The target was a ribosomal protein eL8/eL30/eS12/Gadd45 domain-containing protein from Bacillota, with the sequence: MTDKIYGMIGLSRKSGSLVLGFDLVEEQIKKKKLHLVIFTSDSSEKGRNHLIQLCDAYEVKYLEHGSKQELGKILNKLEVSFVGIRDKNMAGYIIKHD

The starting binder was an antibody Fv: VH: QVQLVQSGAEVKKPGASVKVSCKASGYTSIRVLIEWVRQAPRQGLEWMGEIRLDIKFKRLNQKFKDRVTMTRDTSTSTVYMELSSLRSEDTAVYYCARSEKRLIMAYWGQGTLVTVSS VL: DIVMTQTPLSLSVTPGQPASISCRSSQSLYNEPGINSLYWYLHKPGQPPQLLIYEGSKLFSGVPDRFSGSGSGTDFTLKISRVEAEDVGVYYCMQRFDSPKTFGGGTKVEIK

A model of the two together, with the target as the first chain:
Amino acid sequence: MTDKIYGMIGLSRKSGSLVLGFDLVEEQIKKKKLHLVIFTSDSSEKGRNHLIQLCDAYEVKYLEHGSKQELGKILNKLEVSFVGIRDKNMAGYIIKHD
Amino acid sequence: QVQLVQSGAEVKKPGASVKVSCKASGYTSIRVLIEWVRQAPRQGLEWMGEIRLDIKFKRLNQKFKDRVTMTRDTSTSTVYMELSSLRSEDTAVYYCARSEKRLIMAYWGQGTLVTVSS
Amino acid sequence: DIVMTQTPLSLSVTPGQPASISCRSSQSLYNEPGINSLYWYLHKPGQPPQLLIYEGSKLFSGVPDRFSGSGSGTDFTLKISRVEAEDVGVYYCMQRFDSPKTFGGGTKVEIK
């Protein structure tokens, strides 16, 4: 319930630091606008493998957290499998509490 | 210079478990991904999974299902691969290898021979 | 799983002659221009594997420039312009496009 990572994801959205969904995350990785990519444990393997390869190529950190239904609920969506964090400090907070 | 030093050879009976360690040394970036690869006698290379030292992340080859556990100790820069319910076909040399950025499995440990026999 | 098929299974090469090893994947490994998720390794007797070529065509640091990689998509080639005695071993291609990472079956290179 009081998941610190979900809390910071919510704050990232309110501050305009959150990027939602596979296509936008992919784009923003390539533009070097993200400090962290988060994918859910039940995200598609093909999607996560592609984004992990890009993260490695563009030197973006990534971690696995939660489920697509839980993340969707936090973000007022049915399901969300992939998000990116633009703000370095917010990304750092999430990494520290992982 | 980055070095990966693995624990020594092991002889095990079927049904047992083995835990192989891989210690990363030298000055490195915090973005360290360790891969585990094995090679059975007269066979090719087989990827088992990967684990990060810098953040909580791992992926396992589904072929091994729940038989493989990968863990890390960030204070000693060491990762571990544990293979349970050993079978004779698990006899192999087990390698750890380091990936960083676009360089996948660029640096390899010396290998650990695990022999499973009755 | 992505199947990686190497040909030939073995090569016997006269020193100083060229060698060519083919790797074909069951799916495209193309990510974007200059990035194919394809890697080449050499496993010499008594040593751990070593990286030769990354992302299809890029030479890893310290690898002699007689080694080169080419290809894109599903078809990749490793070339050795002049085989030397130190090049003996088993060559593997590997893909990281999809999980699990998979290796080709290997190509053994020997000196004739």

The site comprised a helical stretch of the target from E45 to Y58, a loop from E59 to K61, and a strand from Y62 to E64, with a few neighbours. Binder residues are marked HC (heavy chain) or LC (light chain) and numbered sequentially along each chain; unmarked residues belong to the target. All structures and outcomes were computed, so each verdict reflects a prediction and no measured affinity.

The first candidate, HC R31->N/R52->H, was a far better predicted binder than the start, which could not be placed reliably on the target. In CDR-H1, HC N31 hydrogen-bonded to the V60 backbone and rested against Y62, while HC H52 in CDR-H2 grazed that tyrosine. Shorter, less charged side chains may have fitted better here, though neither replacement could be credited alone. This became the running best.

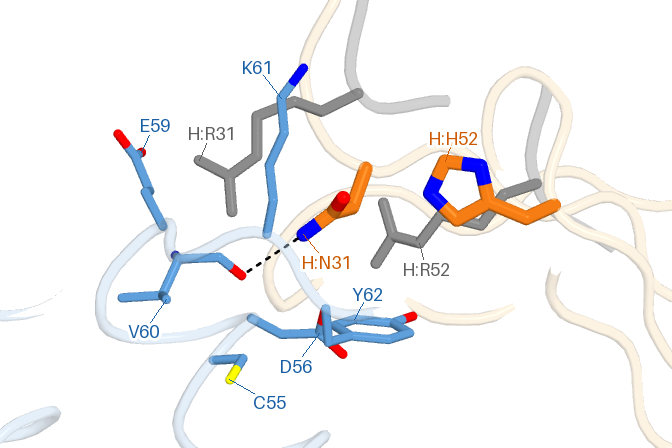
HC R31->N/R52->H near V60, K61 and Y62, with old side chains gray, new ones orange and target residues blue. Only one of the repeated predictions is pictured each time, with dashes for its possible hydrogen bonds; the text goes by what most predictions agree on, which may be fewer bonds.

LC E32->T left predicted binding about the same and was not kept. The CDR-L1 glutamate had formed a salt bridge with K30 and leaned on L54, but also lay near the negative E26. Threonine only brushed K30 and L54, so losing an attraction may have been offset by relieving a repulsion.

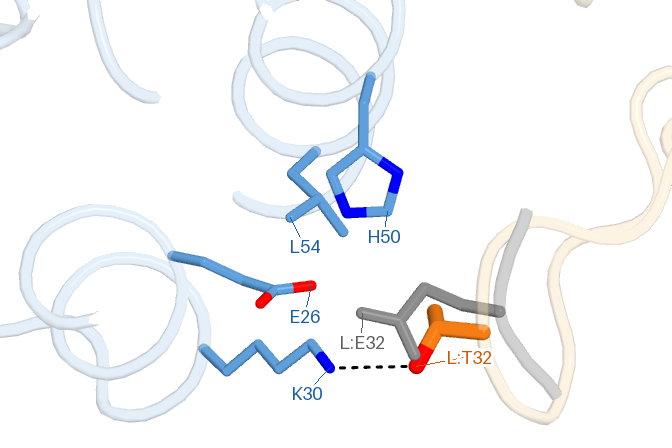
LC E32->T beside E26, K30 and L54.

HC N31->D was predicted to weaken binding greatly. The contacts with V60 and Y62 gave way to an uncertain placement of the whole binder. Aspartate resembles asparagine in shape, but is charged and cannot donate a hydrogen bond to a backbone carbonyl, which suggested that the amide mattered.

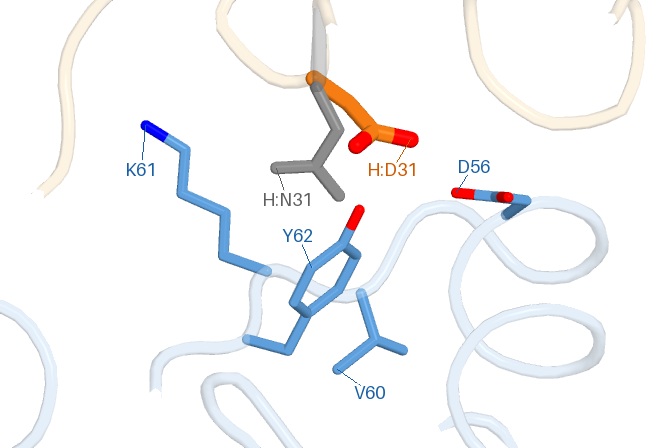
HC N31->D laid onto the earlier design's pose, near D56, V60 and Y62.

With LC E32->H, expected binding was essentially unchanged, and the running best stood. Histidine lay against K30 and L54 without the glutamate's salt bridge, another sign that this bridge brought little net benefit.

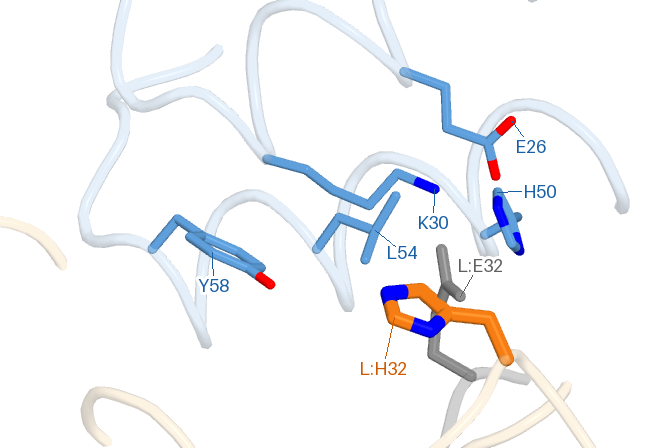
LC E32->H among E26, K30, L54 and Y58.

The candidate carrying HC H52->Y was a far poorer predicted binder. Histidine had made only glancing contact with Y62, yet with tyrosine no dependable complex emerged. The larger ring may have been hard to accommodate in this design, but the contacts did not establish a cause.

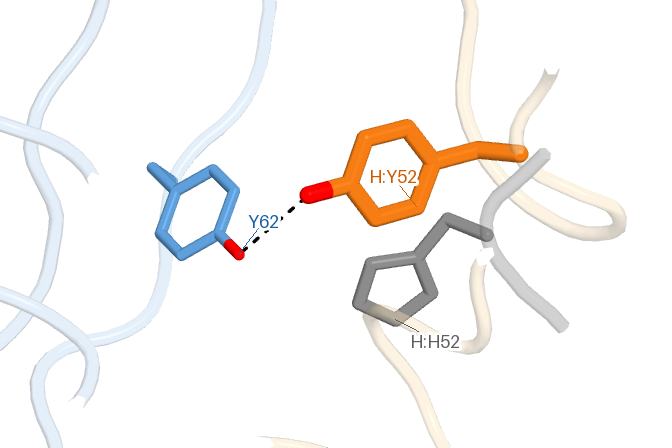
HC H52->Y next to Y62.

LC R96->K, in CDR-L3, was expected to give a weaker binder. Lysine preserved the salt bridge to D56, the packing against Q53 and the bond from its own backbone to Q53. Elsewhere LC E32 lost contact with L54, but these contacts hardly explained the decline.

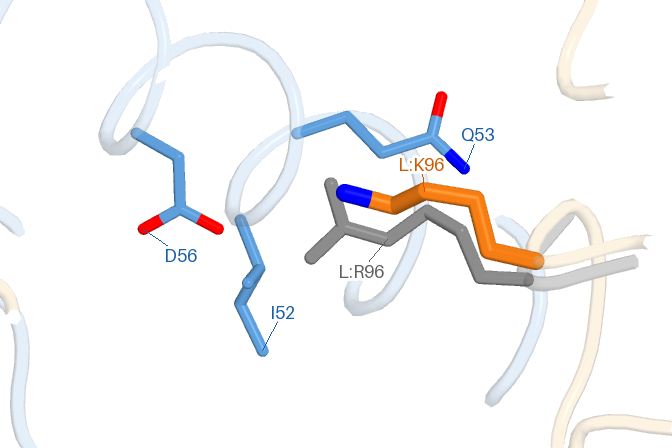
LC R96->K with I52, Q53 and D56.

HC K101->G, in CDR-H3, was predicted to strengthen binding. Lysine had lain against E59 in a salt bridge, whereas glycine merely skimmed D56. The gains came elsewhere: HC H52 settled against Y62, HC D54 formed a salt bridge with K61, and HC R102 hydrogen-bonded to the A57 backbone. LC D98 also no longer sat near the like-charged E45. Removing the side chain probably let the loops seat better, outweighing the lost bridge. The replacement was carried forward.

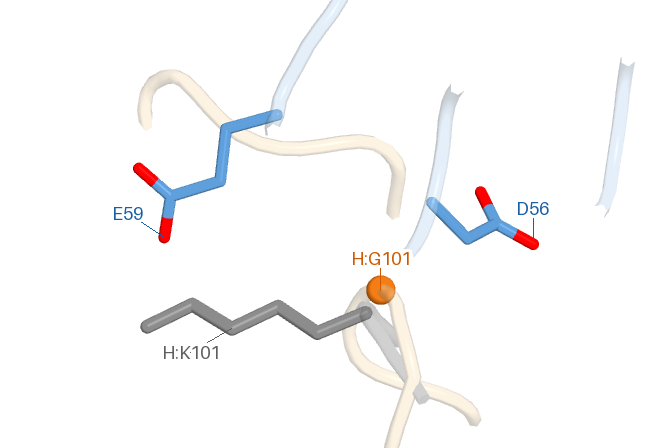
HC K101->G near D56 and E59.

HC G101->H/LC S99->T made a poorer predicted binder than this new running best. Histidine reached E59, and threonine hydrogen-bonded to E45, which serine had only grazed. However, the contacts just gained by HC H52, HC D54 and HC R102 all disappeared. That pattern fitted a need for room at HC 101, although the two replacements were not separated.

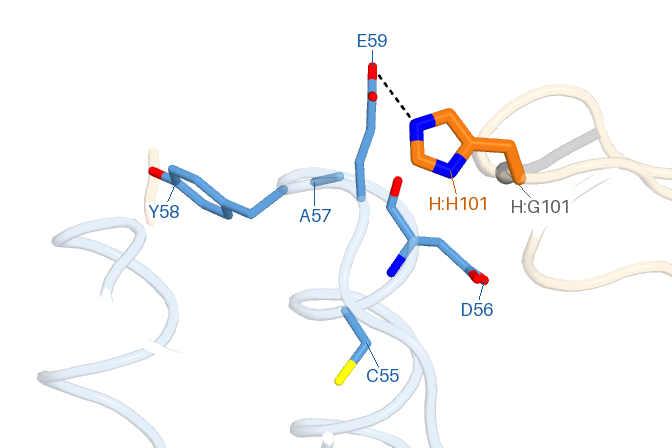
HC G101->H beside D56, A57 and E59.

The HC I55->N candidate was expected to be a stronger binder and became the running best. In CDR-H2, isoleucine had rested on Y62 and L63; asparagine kept the L63 contact and hydrogen-bonded to the Y62 backbone. HC N31 also gained a bond to that backbone, HC I30 met K61, and HC R59 formed a salt bridge with E45. Hydrogen bonds from the HC K56 backbone to D98 and from LC N31 to H50 were lost. The strand's accessible backbone apparently suited an amide better than a hydrocarbon.

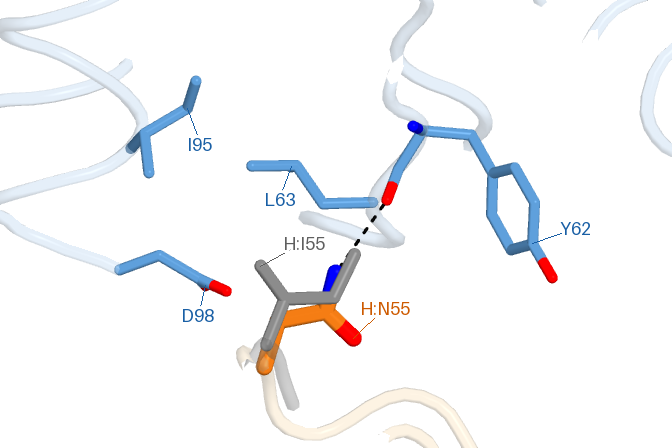
HC I55->N alongside Y62 and L63.

Together, HC G101->F/LC R96->E were predicted to weaken binding sharply. Glycine had sat close to D56 and arginine had paired with it, but this candidate could not be positioned with confidence. Added bulk, a negative charge facing D56, or both could have been responsible.

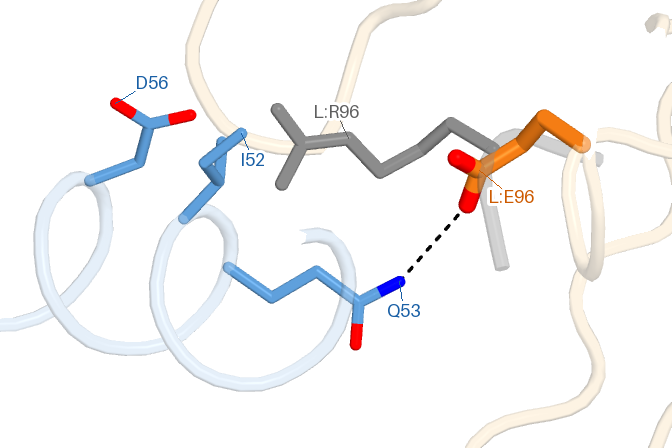
LC R96->E near Q53 and D56.

LC R96->S/D98->H also gave a far poorer predicted binder. Serine made no consistent contact where arginine had held Q53 and D56, and histidine traded the aspartate's hydrogen bond to N49 for a faint touch on K46. HC R102 lost its hold on A57 too, suggesting that the pair loosened the grip along the helix.

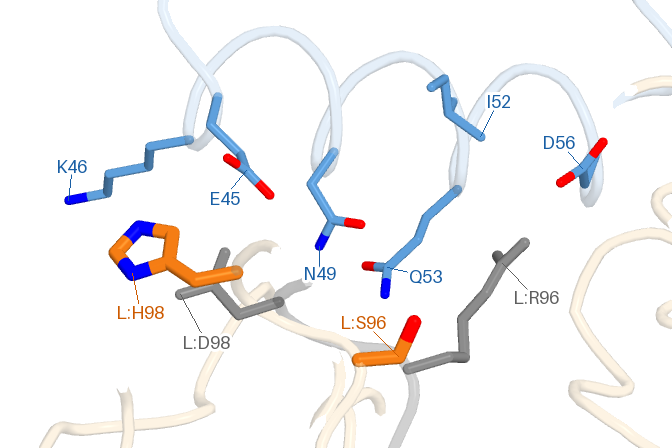
LC R96->S/D98->H with K46, N49, Q53 and D56.

HC H52->Y/LC F97->N was expected to be a weaker binder. This time tyrosine was accommodated, keeping the packing against Y62 and adding a hydrogen bond to it, while the LC 97 backbone switched its bond from Q53 to N49. HC F57 exchanged Y62 for E64, and LC N31 lost its bond to Q53. New contacts from HC N31 to K61 and HC R102 to D56 apparently did not compensate, though neither replacement could be blamed alone.

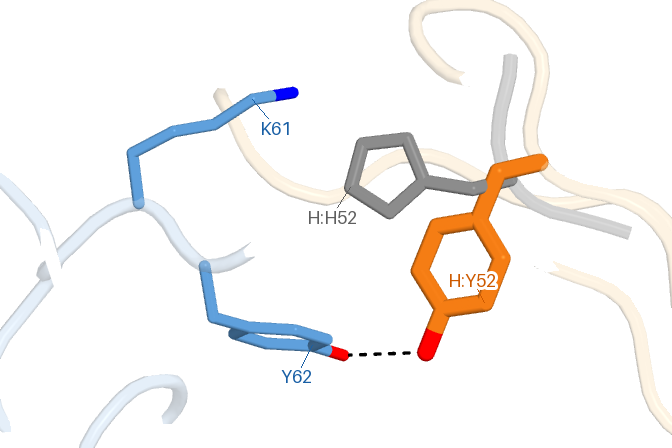
HC H52->Y beside K61 and Y62.

For LC S37->D/R96->D, the prediction was much weaker binding. Serine had hydrogen-bonded to Q53, and arginine had engaged both Q53 and D56; with two aspartates, no reliable arrangement was found. Repulsion from D56 was a plausible contributor, on top of losing the arginine.

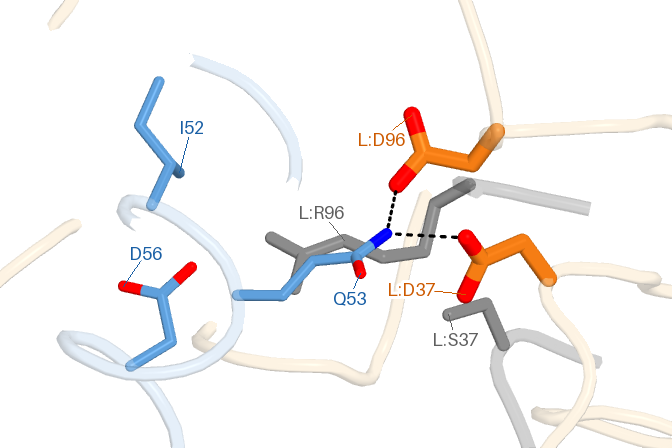
LC S37->D/R96->D around I52, Q53 and D56.

LC E32->V made no appreciable difference to predicted binding and was not adopted. In the running best, the glutamate now hydrogen-bonded to Y58. Valine instead nestled against L54, and LC N31 regained its bond to H50, apparently an even exchange.

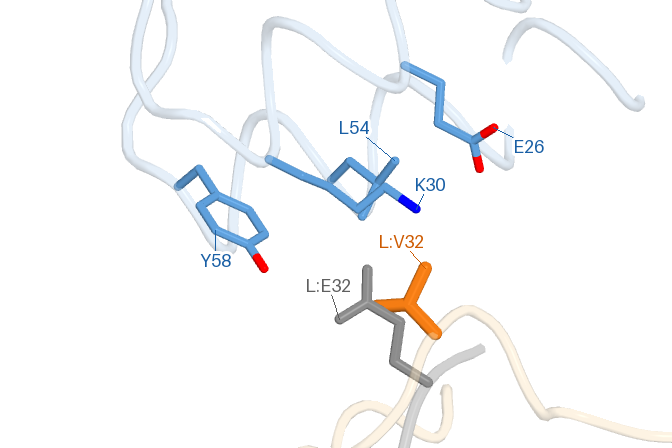
LC E32->V near K30, L54 and Y58.

HC N31->W produced a far poorer predicted binder. Tryptophan lay against V60 and K61 but lacked the asparagine's hydrogen bonds to the V60 and Y62 backbone. The salt bridges from HC D54 to K61 and HC R59 to E45 vanished, as did the HC I30 contact with E59. The bulky ring probably displaced the surrounding loops.

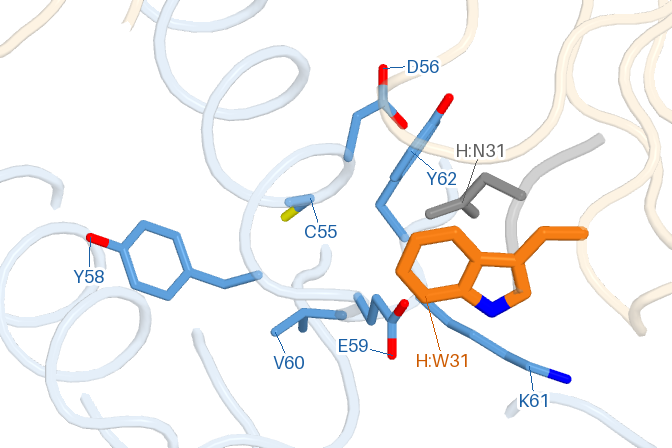
HC N31->W by E59, V60, K61 and Y62.

The best design overall carried HC R31->N/R52->H/I55->N/K101->G. It was a far better predicted binder than the start, with a confidently modelled interface. Its sequence was: VH: QVQLVQSGAEVKKPGASVKVSCKASGYTSINVLIEWVRQAPRQGLEWMGEIHLDNKFKRLNQKFKDRVTMTRDTSTSTVYMELSSLRSEDTAVYYCARSEGRLIMAYWGQGTLVTVSS VL: DIVMTQTPLSLSVTPGQPASISCRSSQSLYNEPGINSLYWYLHKPGQPPQLLIYEGSKLFSGVPDRFSGSGSGTDFTLKISRVEAEDVGVYYCMQRFDSPKTFGGGTKVEIK

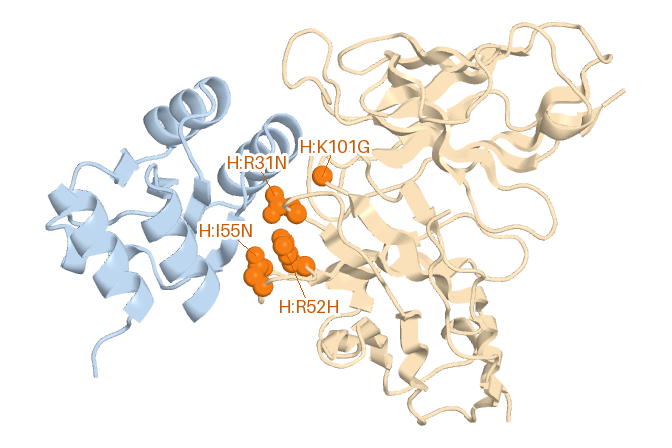
The whole final complex, with the target pale blue, the binder pale orange and side chains differing from the start as orange spheres.

Along the target's loop and strand, the predictions favored small amides that could hydrogen-bond to backbone, namely asparagine at HC 31 and HC 55. Around them, HC H52 and HC F57 set their rings against Y62, and HC D54 paired with K61. Glycine was preferred at HC 101, seemingly because it let neighbours such as HC R102 reach the target.

On the helix, the favored design used arginine at LC 96 against D56, where even lysine fell short, and at HC 59 against E45. LC N31, LC S37 and the LC F97 backbone hydrogen-bonded to Q53, and LC D98 to N49, while LC 32 tolerated varied side chains. The predictions disfavored acid or bulk at HC 31 and tyrosine at HC 52, along with candidates that put a large side chain at HC 101 or gave up LC R96, especially those placing an acid near D56.